The target was cobalamin-binding protein.

Target sequence: MAIQHEFAQLTVPSSPLRAAYLIWKEPYMTVGGDTFIHHLLEKAGFQNCFAGRSRYPAVTIDELQQSGCEVVLLSSEPYPFREKQAAELQAQLPASRVLLVDGEMFSWYGSRLIKSPAYFRSLHTTLMA

Starting binder sequence: MSYFQEILEKMEEWFEENIDKIKDEESLLKAIRKALREIFKALGIPEENFDFFFRFFGSELRYRYEERFQ

A model of the two together, with the target as the first chain:
Amino acid sequence: MAIQHEFAQLTVPSSPLRAAYLIWKEPYMTVGGDTFIHHLLEKAGFQNCFAGRSRYPAVTIDELQQSGCEVVLLSSEPYPFREKQAAELQAQLPASRVLLVDGEMFSWYGSRLIKSPAYFRSLHTTLMA
Amino acid sequence: MSYFQEILEKMEEWFEENIDKIKDEESLLKAIRKALREIFKALGIPEENFDFFFRFFGSELRYRYEERFQ
């Protein structure tokens, strides 16, 4: 199938970046190891810093810092993270790189997922720069 | 508690109560849409947010459906 073919072409880094993926603000909420997004993060070449958690736990700035995540990915959905929210969080997480990402590319609904591997390659290129 | 946490709670309850009655992924998406509309109405959540939540739960619950029954 086309989606599986596209993922088979994705080159995963041998040392995946440690990442936290945020889907909500007030409180910040992330994705645990039993979620679809967690598994897509791994296929995209990230190591989920909150893989040991379940469902969609709330996390604090201190927990994000203590997780040691190298990158914090801010989803465009369901919470509409934009440049303002990214700048606010970046100021609080100087040891991490805060990056806005297209939440649709981390969702599996219909044929949209076929574009995700190309997006993930572009995302890794940005992060390696 | 944010309304996102309330939606998460209600969709979890719905999933556990209804998953054994759902025969395929197409029926699952229709049932999710219906359940989410009822939850939105009950909680008074702005309709403009519906598609974001439907896409989110459609992917999340499809994943869990495949894990449980396929």

Every gain, loss or lack of change described here, like every structure, was computed rather than measured.

Round 1 tested F53I+F56L+R64H in the binder's third helix. F53 lay against target W24 and P78, F56 against target I23, Y56 and P78, and R64 near the like-charged target R55. Computed binding went down. I53 made no stable contact, L56 shifted to target I37, and H64 hydrogen-bonded to the target D34 backbone. Lost aromatic packing was a plausible cause, though no substitution was isolated.

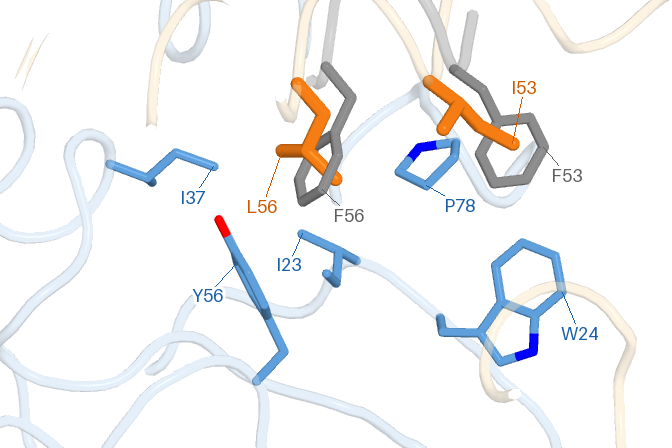
F56L and F53I near target I23, W24, I37, Y56 and P78, with old side chains gray, new ones orange and target residues blue. In every panel, a dashed line is a polar contact in that particular model; some don't hold up in repeat predictions, and the text doesn't count them.

Round 2 made F56K alone, replacing the ring that met target I23, Y56 and P78. The variant was predicted to bind far more weakly and could not be placed reliably on the target. These largely nonpolar loop residues probably offered nothing to offset burying a charge.

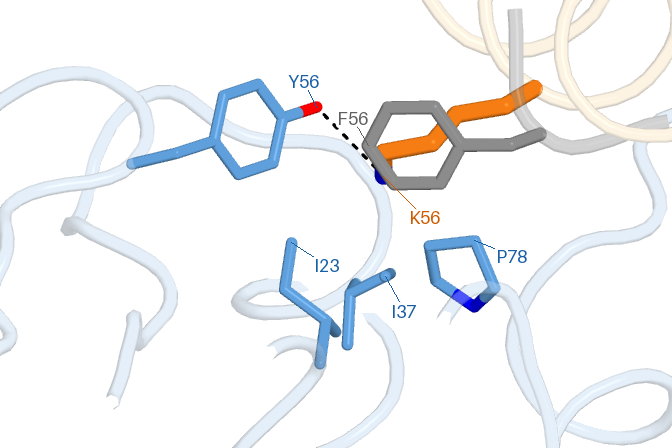
F56K with target I23, I37, Y56 and P78.

In round 3, F52Y added a hydroxyl to a third-helix ring resting on target E77. Computed binding was essentially unchanged, and the starting design remained the current lead. Y52 also reached target P78 and P80 and hydrogen-bonded to R82, but these additions brought no evident benefit.

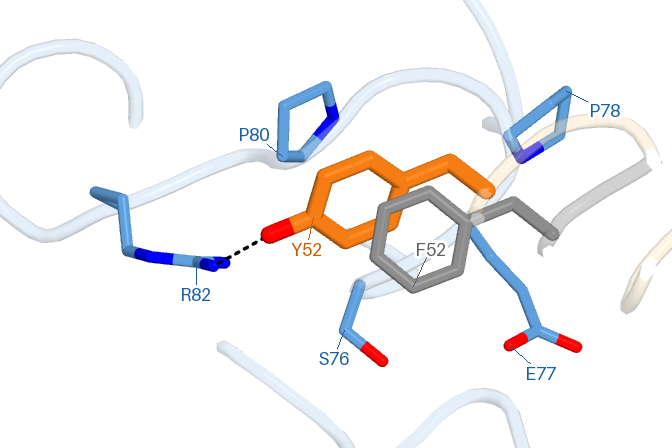
F52Y with target E77, P78, P80 and R82.

Round 4 combined S2K+R55K+E60Q. Near the binder's N-terminus, S2 grazed target W24, E26 and P27. In the third helix, binder R55 formed salt bridges with target E77 and E104, while E60 paired with target R55 and touched target Y56. The combination was predicted to bind more weakly. K2 had no lasting contact, K55 bridged only to E104, and Q60 touched target I37 and hydrogen-bonded to target Y56. The lost charge pairs may have outweighed a new one between binder E12 and target R55.

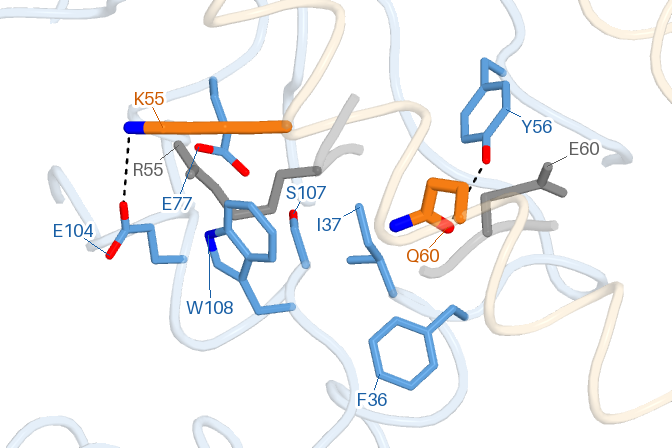
E60Q and R55K with target I37, Y56, E77 and E104.

Round 5 tested E60D, shortening the acid that contacted target R55 and Y56. Computed binding rose sharply, and this design became the current lead. D60 kept both contacts and added a hydrogen bond to target Y56. The shorter side chain probably held its carboxylate in a better position for both partners, with less flexibility to lose.

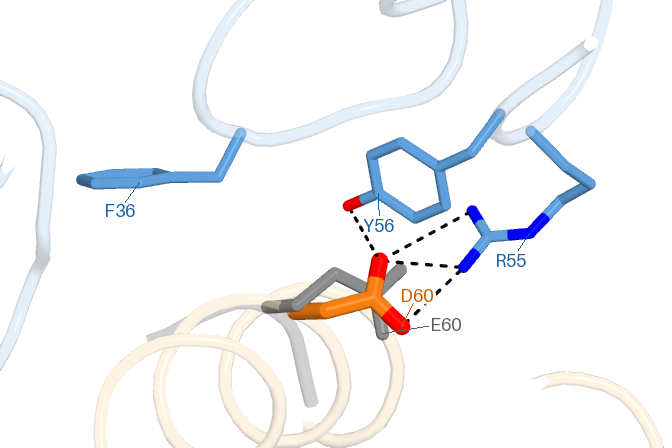
E60D with target F36, R55 and Y56.

Round 6 introduced E25A+F52P+D60T. E25, in the second helix, brushed target Y109, F52 rested on target E77, and D60 engaged target R55 and Y56. Predicted binding fell. A25 had no stable contact, P52 still met E77, and T60 only skimmed Y56. Removing the acid's salt bridge and hydrogen bond could have been responsible, as could placing proline in a helix.

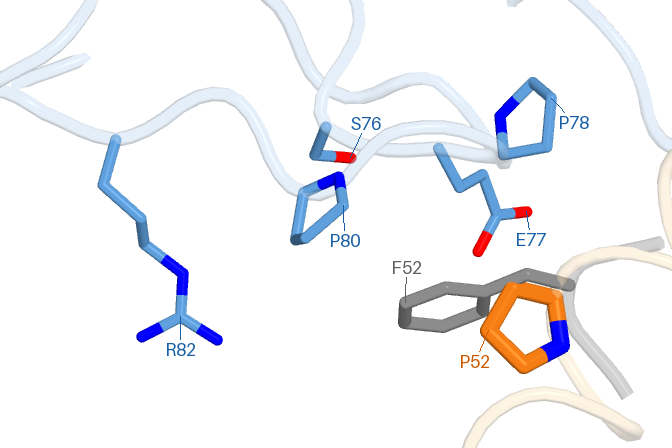
F52P with target E77, P78 and P80.

Round 7 tried Y3T+F52M+R55M. Y3, in the first helix, touched target W24, F52 touched target E77, and binder R55 paired with target E77 and E104. This design was predicted to bind more weakly than the current lead. T3 lost W24, M52 moved to target P78, and M55 lay against target Y109. That nonpolar contact may have been a poor exchange for the salt bridges.

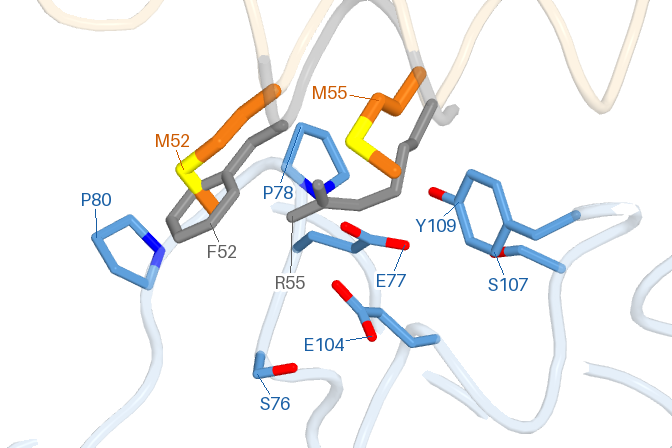
R55M and F52M with target E77, P78, E104 and Y109.

Round 8 enlarged side chains with L29Y+F56W+G58I. Target Y109 had contacted second-helix L29 and, marginally, third-helix G58, while F56 sat on target I23, Y56 and P78. Computed binding dropped steeply. Neither Y29 nor I58 held a contact. W56 kept the old partners and added target I37, but binder Y3 and F53 came away from the target, suggesting that the added bulk disturbed the fit.

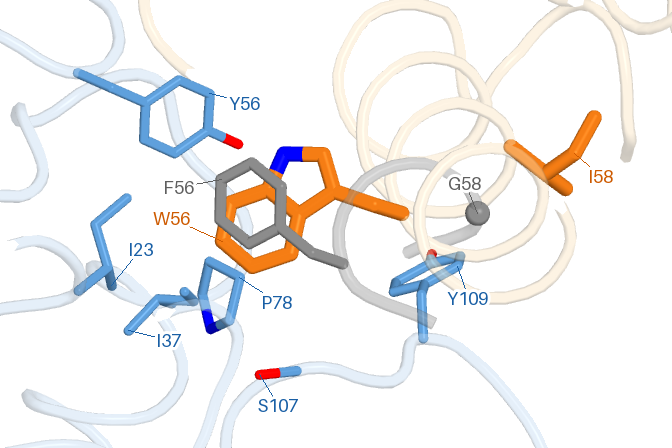
F56W and G58I with target I23, I37, Y56, P78 and Y109.

In round 9, R55S alone replaced the binder arginine bridging target E77 and E104. Computed binding went down. S55 offered just a hydrogen bond to E77, implying that this acidic patch favored a long, positively charged partner.

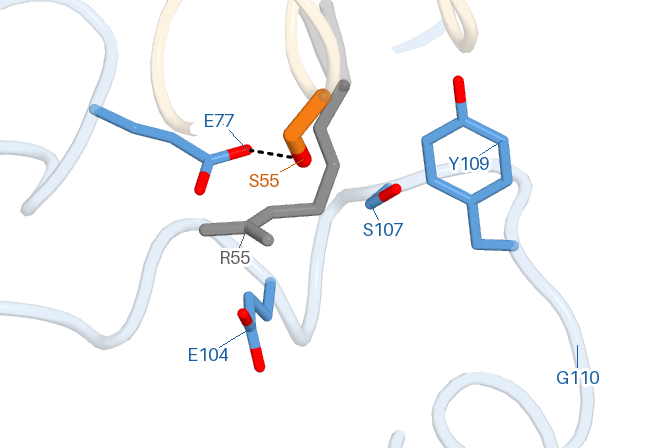
R55S with target E77 and E104.

Round 10 applied F4L+F52L+R55E. First-helix F4 nestled among target I23, W24, M29 and P78, F52 met target E77, and binder R55 paired with target E77 and E104. Weaker binding was predicted. L4 retained only W24 and M29, L52 stayed on E77, and E55 turned to target W108. Charge reversal beside the target's acids was a likely contributor, perhaps along with the reduced packing at position 4.

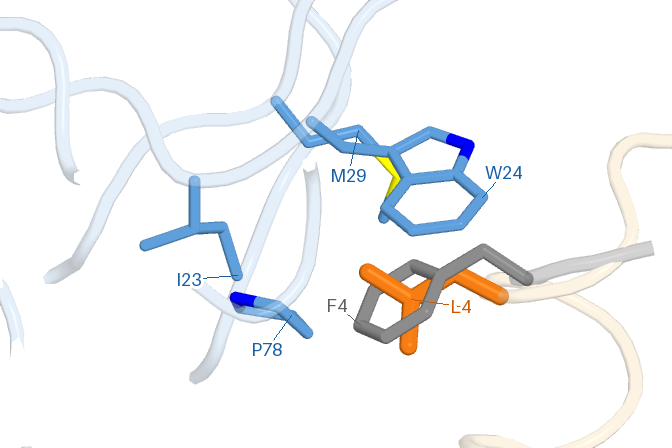
F4L with target I23, W24, M29 and P78.

Round 11 tested F4Y+Q5D+R55V. F4 occupied the target's I23, W24, M29 and P78 patch, neighboring Q5 touched target P27 and M29, and binder R55 bridged the target acids. The design was predicted to bind much more weakly, and no dependable binding arrangement emerged. Adding polarity near a hydrophobic surface and removing the arginine could both have mattered, but there were no contacts to judge by.

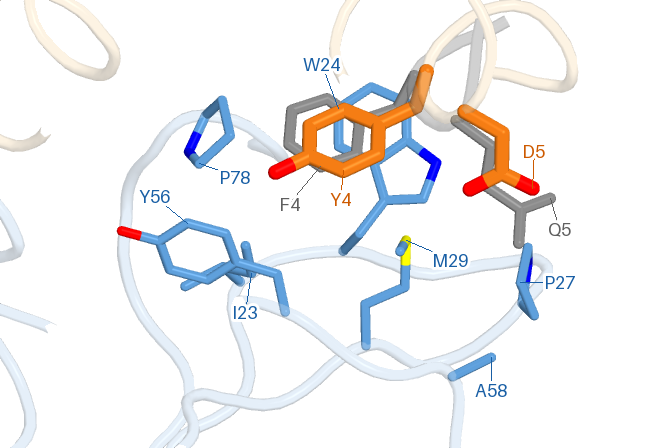
F4Y and Q5D with target I23, W24, P27, M29 and P78.

Round 12 made F4M, exchanging the ring that touched target I23, W24, M29 and P78. Computed binding stayed about level, and the substitution was not kept. M4 held all those partners except I23, suggesting that a flexible hydrophobic chain could stand in for the ring.

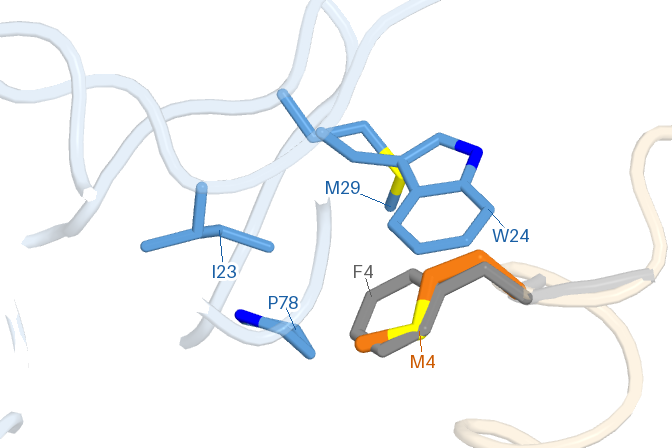
F4M with target I23, W24, M29 and P78.

Round 13 combined M1L+F4W+D60E. Terminal M1 had no stable contact, F4 lay on target I23, W24, M29 and P78, and D60 engaged target R55 and Y56. Computed binding went down markedly. L1 grazed target W24, which both W4 and binder Y3 lost. E60 kept the salt bridge and the Y56 hydrogen bond, so those bonds alone did not explain aspartate's advantage. Undoing the round 5 substitution probably contributed, and tryptophan may have crowded the first helix.

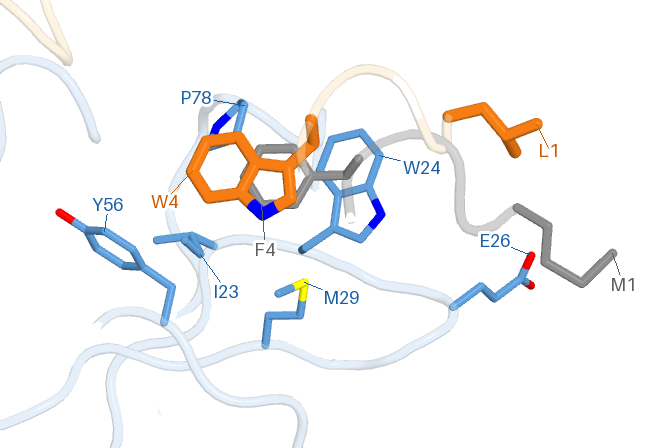
F4W and M1L with target I23, W24, M29 and P78.

In round 14, Y3F removed the hydroxyl from the ring touching target W24. Predicted binding hardly moved, and the current lead stood. F3 preserved the contact, so the hydroxyl appeared dispensable.

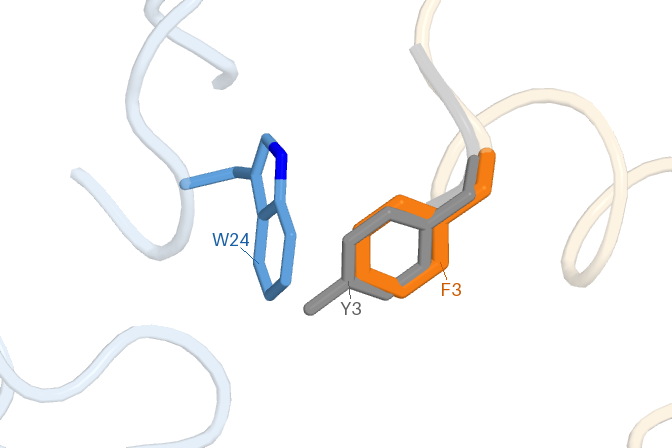
Y3F with target W24.

Round 15 tested L8K at a first-helix leucine lying against target Y56. The variant was predicted to bind far more weakly. K8 still touched Y56, but binder Q5 lost target M29 and binder L29 lost target Y109. A charge at this hydrophobic position may have shifted the helices, with target R55 possibly adding repulsion.

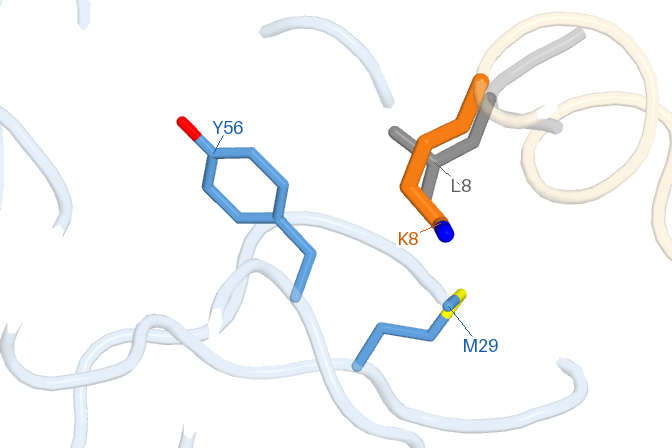
L8K with target M29 and Y56.

Round 16 introduced Y3M+Y63F+E66R. Y3 touched target W24. In the third helix, Y63 lay against target T35, F36 and H39 and hydrogen-bonded to H39, while E66 had no lasting contact. Computed binding went up, making this the current lead. M3 kept W24, F63 gave up the hydrogen bond but added target W108, and R66 remained unengaged. Broader nonpolar packing at position 63 may have helped, though no substitution was tested separately.

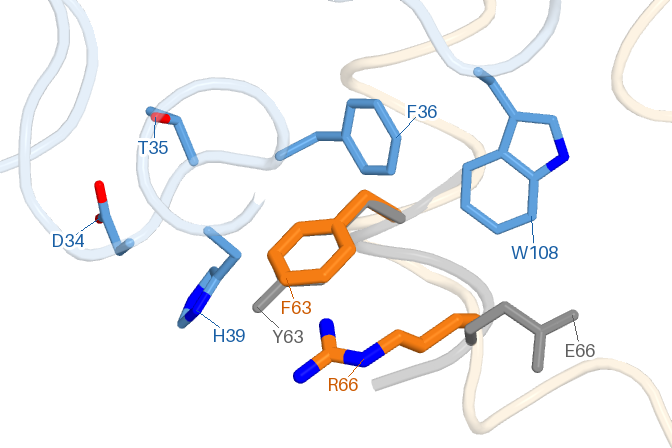
Y63F and E66R with target T35, F36, H39 and W108.

The best design overall carried Y3M+E60D+Y63F+E66R and was predicted to bind far more tightly than the starting binder, with a confidently modelled interface.

Final binder sequence: MSMFQEILEKMEEWFEENIDKIKDEESLLKAIRKALREIFKALGIPEENFDFFFRFFGSDLRFRYRERFQ

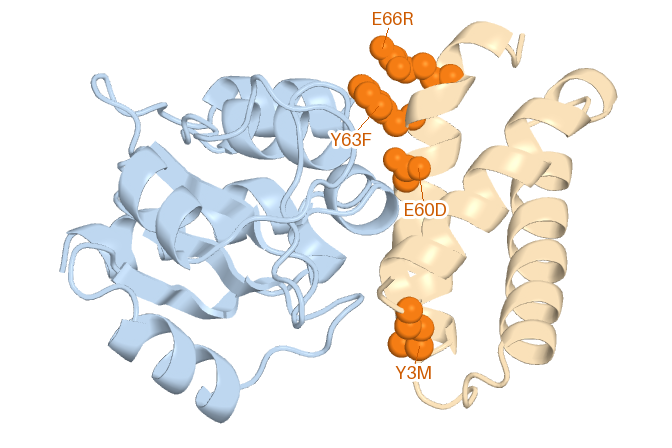
The whole final complex, with the target pale blue, the binder pale orange and side chains differing from the start as orange spheres.

The predictions favored hydrophobic side chains from the first and third helices against the target's I23, W24, M29, Y56 and P78 surface: phenylalanine or methionine at binder position 4, leucine at 8, and phenylalanine at 53 and 56. They also favored complementary charges, with arginine at 55 facing target E77 and E104 and, most clearly, aspartate at 60 facing target R55 and Y56. In the best design, S59 hydrogen-bonded to the target W108 backbone and F63 lay against target F36, H39 and W108. Position 3 accepted aromatic residues or methionine, and 52 accepted either phenylalanine or tyrosine. The substitutions to avoid were lysine at 8 or 56 and those removing the positive charge at 55 or replacing the short acid at 60. Tryptophan at 4 or 56 was also suspect, though tested only in combinations.